P15 of the target, a bacterial YCII-related domain-containing protein, sat in a loop running into a helix that carried P18, I21 and the acidic pair D25 and D29. An 88-residue helical minibinder was modeled against this surface. Every structure described here was computed, and the binding outcomes are predictions drawn from those models, not measurements.

Target sequence: MKFLVSVIDSQTRSPHTPQEIKAIDDFNDKLSAHGQRIFAGGLDSPASAIVFDNRNGANKSSEGPFISSDEFFSGFWIIEAESMEIAKELAAEGSRSCNRKVELRPLLG

Starting binder: GLSEEEREILRENEELFKGDSFKEWMRRMMILRYLAFEIGERYGLSISKRREFARELIRVVRRNPPKSAEEAMEIIEEVLEEFLEENR

In silico complex, binder last:
């Protein structure tokens, strides 16, 4: 089963400390060793986002995130896990490792 | 300039400047962003200005990657000096 684990950040939070960076790296290594890490990445600030809206040939775009919020996604993992129960354990470990809130969401299929 | 604690962080991560893997690049980027915020705070920069400084530092580093912690210190000092001058 595949899952998206999204890291949630806020406008007032500082960057990861060196200790958090090491913990994230160790967590990534653990995921890889168990075949559970499909992909992971960081996202730049919501100010760097661009929304394109071509529904019905609208040909519109705007700078910034699709929704304005104090919280936003700053990174993610796409993980492979045998069950939802295992995925919850991995998401909880990910949250501890990066010292951030995370959202666990199953992929369709 | 950099504080002694900030210089030590770079020295402790010397190996990150000698590798060229994506993992090493990501770790360098995260360390540099952290340092930009620590330095910016010491210079009284707002959080928004610390983000701008971090972006500028990463842009310079991407174009001219340092090969050592000492080279990284030199780049940070140059970018900081220019950034502070432009944001007077």
């Amino acid at each position: 089963m595949k899952f998206l684990v999204s890291v949630i950040d806020s406008q007032t939070r500082s960057p990861h400390t060196p200790q958090e960076i090491k913990a994230i790296d160790d967590f990534n290594d653990k995921l890889s060793a168990h075949g559970q890490r499909i992909f992971a990445g960081g996202l730049d600030s919501p100010a760097s986002a661009i929304v394109f809206d071509n529904r019905n040939g609208a040909n519109k775009s705007s700078e910034g995130p699709f929704i304005s919020s104090d919280e936003f996604f700053s990174g993610f993992w796409i993980i492979e896990a045998e069950s939802m129960e295992i995925a919850k354990e991995l998401a909880a470990e990910g949250s501890r490792s990066c010292n951030r809130k995370v959202e666990l969401r199953p992929l369709l299929g | 300039g950099l504080s002694e604690e900030e210089r030590e962080i770079l020295r402790e991560n010397e190996e990150l400047f000698k590798g060229d893997s994506f993992k090493e690049w990501m770790r360098r980027m995260m360390i540099l962003r952290y340092l930009a915020f620590e330095i910016g705070e010491r210079y009284g920069l707002s959080i928004s200005k610390r983000r701008e400084f971090a972006r500028e530092l990463i842009r310079v580093v991407r174009r001219n990657p340092p090969k050592s912690a000492e080279e990284a210190m030199e780049i940070i000092e140059e970018v900081l000096e220019e950034f502070l001058e432009e944001n007077r």

The binder's second helix supplied most of the initial interface. K23 and R27 faced the target's acidic pair, while M30, I31, R33, Y34 and F37 covered the stretch from P15 to I21. Each trial tested one substitution against the baseline, the best design so far.

The first trial, I31N in the second helix, was predicted to weaken binding greatly. The isoleucine had rested against the target's P18 and I21, and with asparagine the binder could not be placed reliably. A polar amide was probably a poor partner for those hydrocarbon side chains.

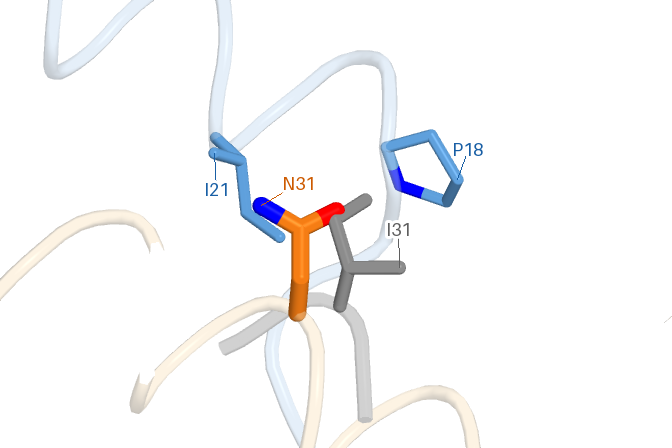
I31N near the target's P18 and I21, with the old side chain gray, the new one orange and target residues blue. Only one of the repeated predictions is pictured each time, with dashes for its possible hydrogen bonds; the text follows the consensus of the predictions, so the two can differ.

K23Y, in the same helix, was predicted to be neutral. Lysine's salt bridges to the target's D25 and D29 gave way to a tyrosine that lay against R37 and A40 and hydrogen-bonded to the A40 backbone. These contacts, along with shifts elsewhere, may have offset the lost charge pairing.

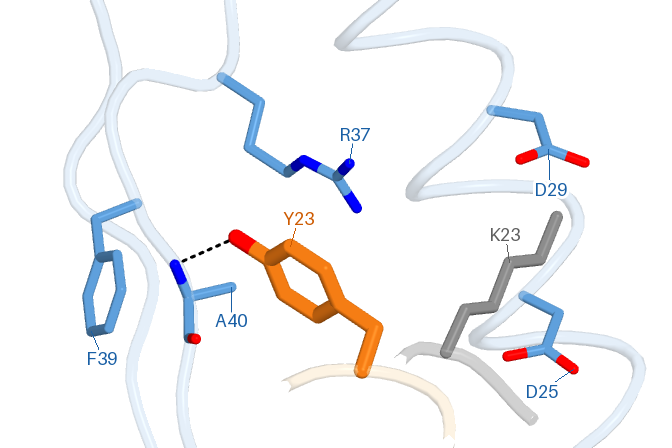
K23Y with the target's D25, D29, R37, F39 and A40.

With K49Q, in the third helix, predicted affinity was essentially unchanged. Neither residue kept steady contact with the target. The salt bridge from binder R55 to target D44 also disappeared, at no evident cost.

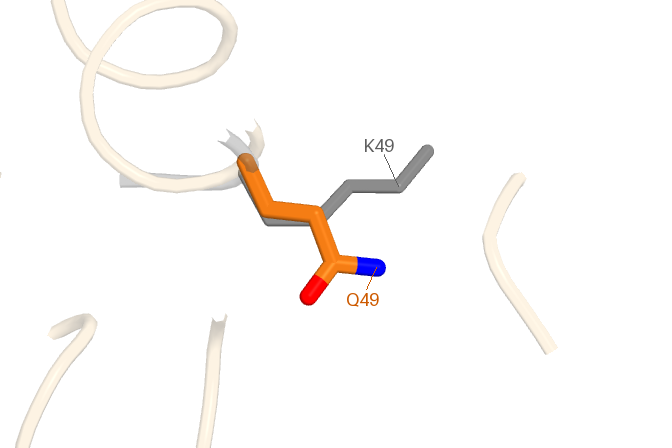
K49Q, with no target residue close enough to be drawn.

R55N, also in the third helix, scored level with the baseline. Asparagine gave up the bridge to D44 and only grazed the target's S45, while binder R27 gained contact with I21. The ion pair seemed dispensable, as those open to water often are.

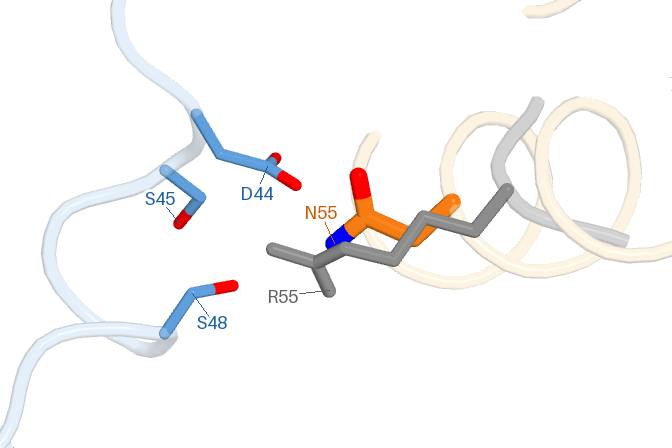
R55N with the target's D44, S45 and S48.

I31D was predicted to be strongly deleterious. The isoleucine's contacts with the target's P18 and I21 were replaced by no dependable binding arrangement. Aspartate, like asparagine, is polar and a weaker helix former, so either the interface or the binder's own fold could have suffered.

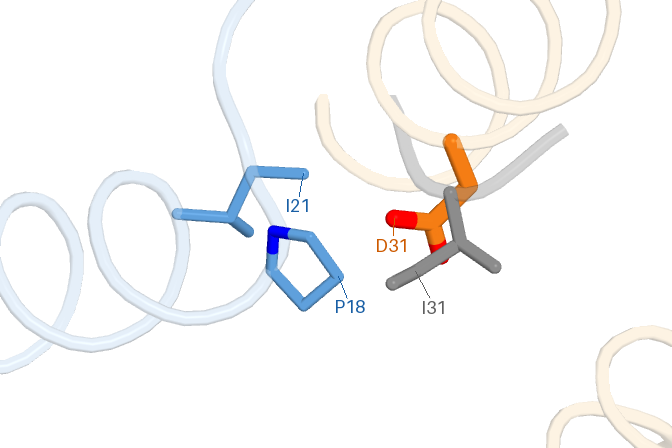
I31D beside the target's P18 and I21.

The K23S variant was predicted to bind more weakly. Serine lacked the charge and reach that had linked lysine to the target's D25 and D29, and the modeled complex became uncertain. Unlike tyrosine, it was probably too small to find other partners.

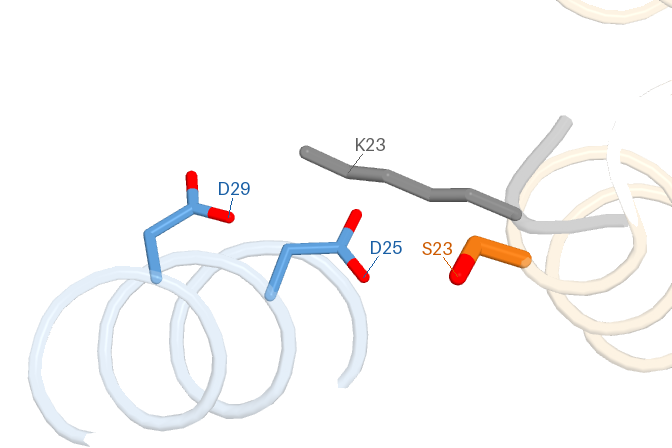
K23S with the target's D25 and D29.

M26A, in the second helix, made no appreciable difference to predicted affinity. Neither methionine nor alanine touched the target consistently, which suggested that the long side chain contributed little. Elsewhere, binder R51 met the target's Q11 more closely and R62 paired with D44.

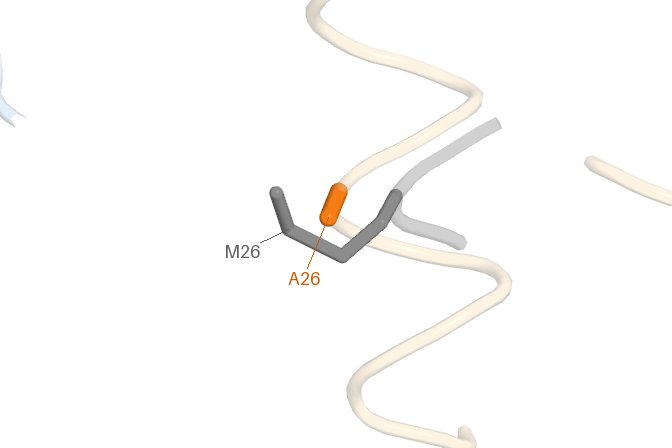
M26A, with no target residue within drawing range.

Farther along that helix, R33Q was predicted to be neutral. Glutamine leaned on the target's P15 as arginine had, so the contact apparently relied on the side chain's hydrocarbon stem more than its charge.

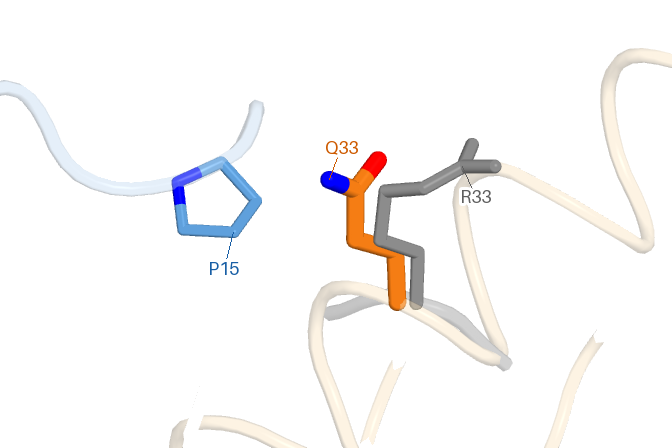
R33Q beside the target's P15.

I9V, in the first helix, scored about the same as the baseline. Isoleucine had only brushed the target's P18, whereas valine settled against it, and the R55 bridge to D44 lapsed. The firmer touch from a small side chain brought no evident gain.

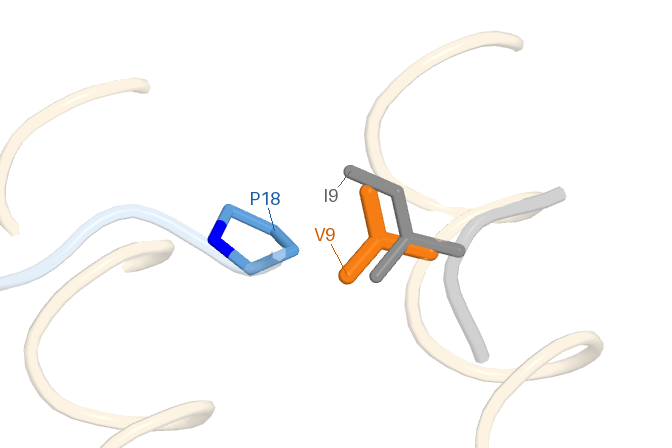
I9V beside the target's P18.

I9Y was predicted to strengthen binding, and it was carried into the baseline. Tyrosine turned the glancing contact with the target's P18 into a close one. Aromatic faces pair well with proline rings, which may explain why it differed from valine. The gain came even though binder M30 lost contact with H16, I31 with P18, and R55 with D44.

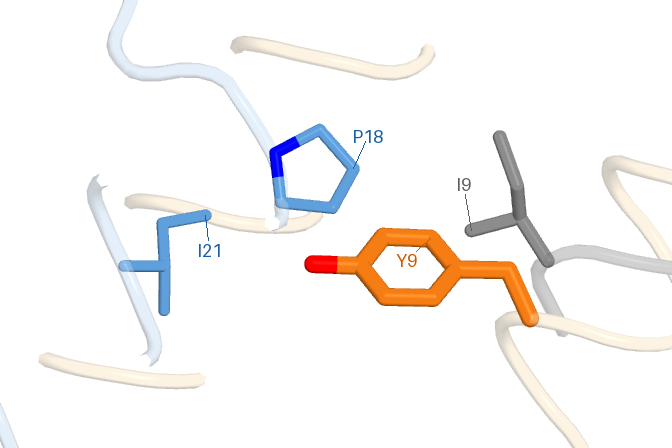
I9Y with the target's P18 and I21.

On this new baseline, K23L left predicted affinity about where it was. Lysine, now bridging only to the target's D29, was replaced by a leucine nestled against N28 and R37. Binder F22 also reached A40, and M30 regained H16. As with tyrosine, new packing seemed to compensate for the missing charge.

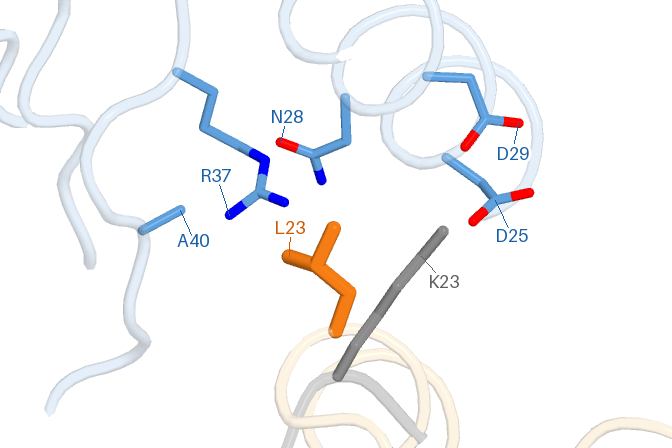
K23L with the target's D25, N28, D29, R37 and A40.

M30I, midway along the second helix, scored far below the baseline. Methionine had fitted against the target's I21 and I24, but the isoleucine variant yielded no trustworthy complex. Both residues are hydrophobic, so shape was the likely cause: isoleucine branches near the backbone and lacks methionine's flexible reach.

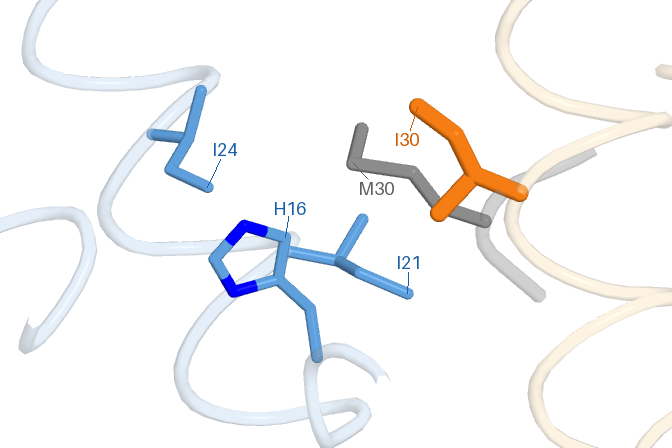
M30I with the target's H16, I21 and I24.

M26W was predicted to weaken binding. Methionine had lightly skimmed the target's G41 and G42 in this baseline, and tryptophan pressed against G42. The added contact did not explain the loss, although the earlier tolerance of alanine was consistent with a position that needed little bulk and had limited room.

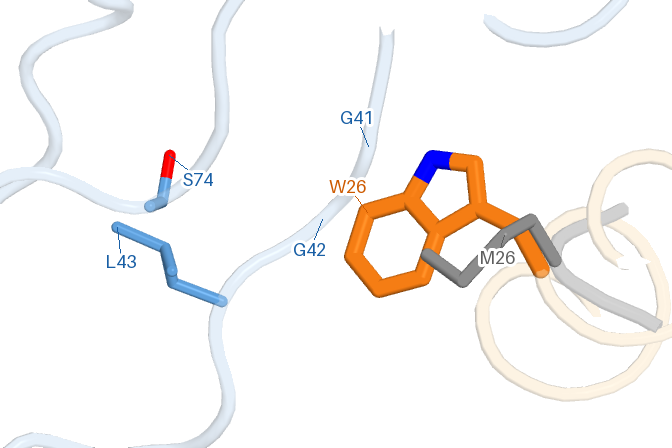
M26W with the target's G41, G42, L43 and S74.

With K23R, predicted affinity was much higher, and the substitution joined I9Y in the baseline. Where lysine had paired with the target's D29 alone, arginine bridged D25 and D29, hydrogen-bonded to the D25 backbone and lay along N28. Its broad guanidinium group can engage several acceptors at once, which apparently outweighed the nearby like charge of the target's R37. Arginine thus seemed to combine lysine's charge pairing with the packing that leucine and tyrosine had offered.

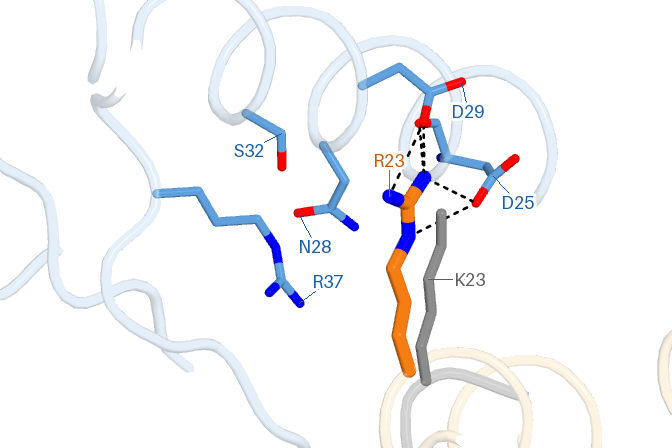
K23R with the target's D25, N28, D29, S32 and R37.

The binder carrying F37W, in the second helix, was predicted to bind more tightly and became the baseline. Phenylalanine had covered only the target's P15, whereas the larger indole spread across R13, S14 and P15. Binder R33 and R51 gained hydrogen bonds to the backbones of L43 and S10, respectively, and M30 recovered H16. The wider ring may have seated the binder more snugly against the loop.

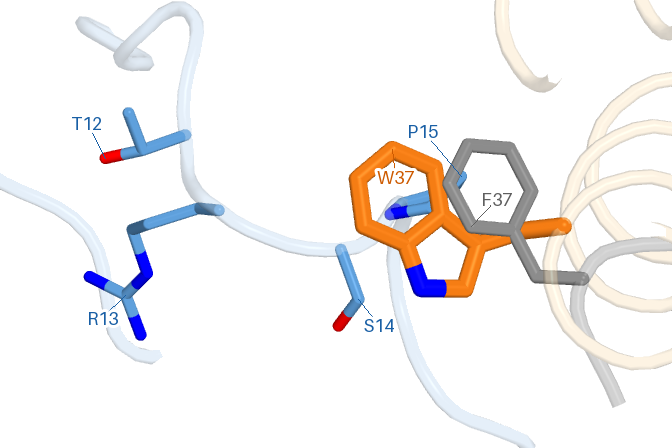
F37W with the target's T12, R13, S14 and P15.

W37Y scored below that baseline, so tryptophan stayed. Tyrosine retained only the target's P15, and the contacts just gained by M30, R33 and R51 were lost. Its resemblance to phenylalanine suggested that ring area mattered more here than the ability to donate a hydrogen bond.

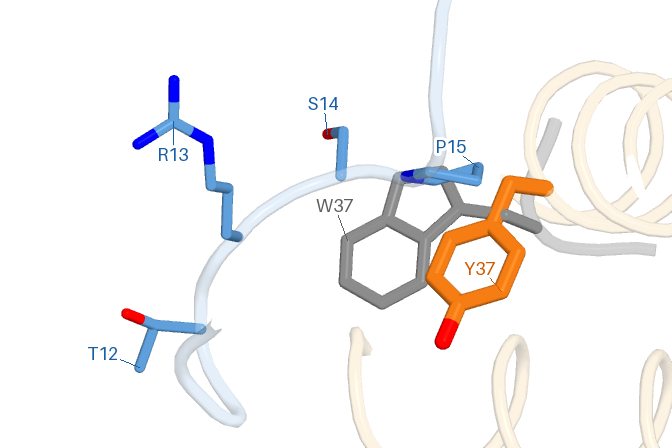
W37Y with the target's T12, R13, S14 and P15.

R27Q, in the second helix, was predicted to be neutral and was not kept. Glutamine still touched the target's D25 but gave up arginine's salt bridge to it and the contact with I21, while binder R33 lost its bond to L43. With R23 already engaging D25, the extra charge may have been redundant.

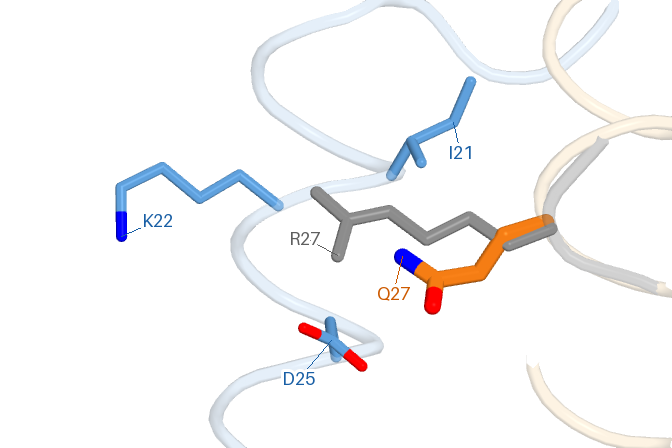
R27Q with the target's I21, K22 and D25.

The best design combined I9Y, K23R and F37W. It scored far above the starting binder, and its interface was modeled with confidence.

Final binder: GLSEEEREYLRENEELFKGDSFREWMRRMMILRYLAWEIGERYGLSISKRREFARELIRVVRRNPPKSAEEAMEIIEEVLEEFLEENR

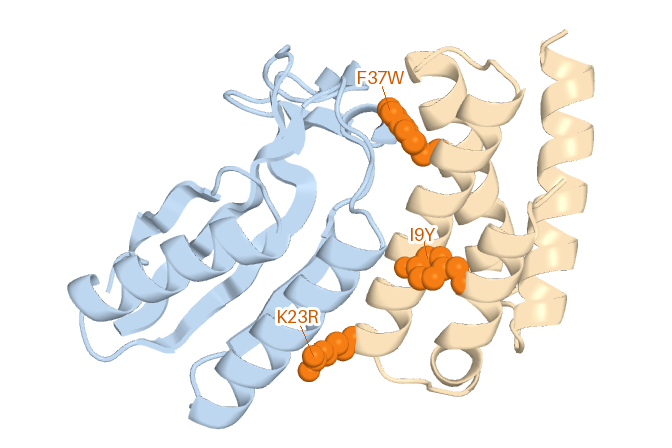
The whole final complex, with the target pale blue, the binder pale orange and side chains that differ from the start as orange spheres.

For this target, the predictions favored arginine at binder position 23 to span D25 and D29, tryptophan at 37 to cover R13 through P15, and tyrosine at 9 against P18. They also favored retaining methionine at 30, beside the target's I21, and isoleucine at 31, although the latter made no steady target contact in the final model and may have had a supporting role. Binder Y34 against T17 and P18, and R51 along the loop backbone, completed the core of the interface but were never varied.

The charges at binder positions 27, 33, 49 and 55 appeared individually dispensable. The predictions argued against small polar or acidic residues at 31, branched isoleucine at 30, serine at 23, bulky tryptophan at 26 and a smaller ring at 37.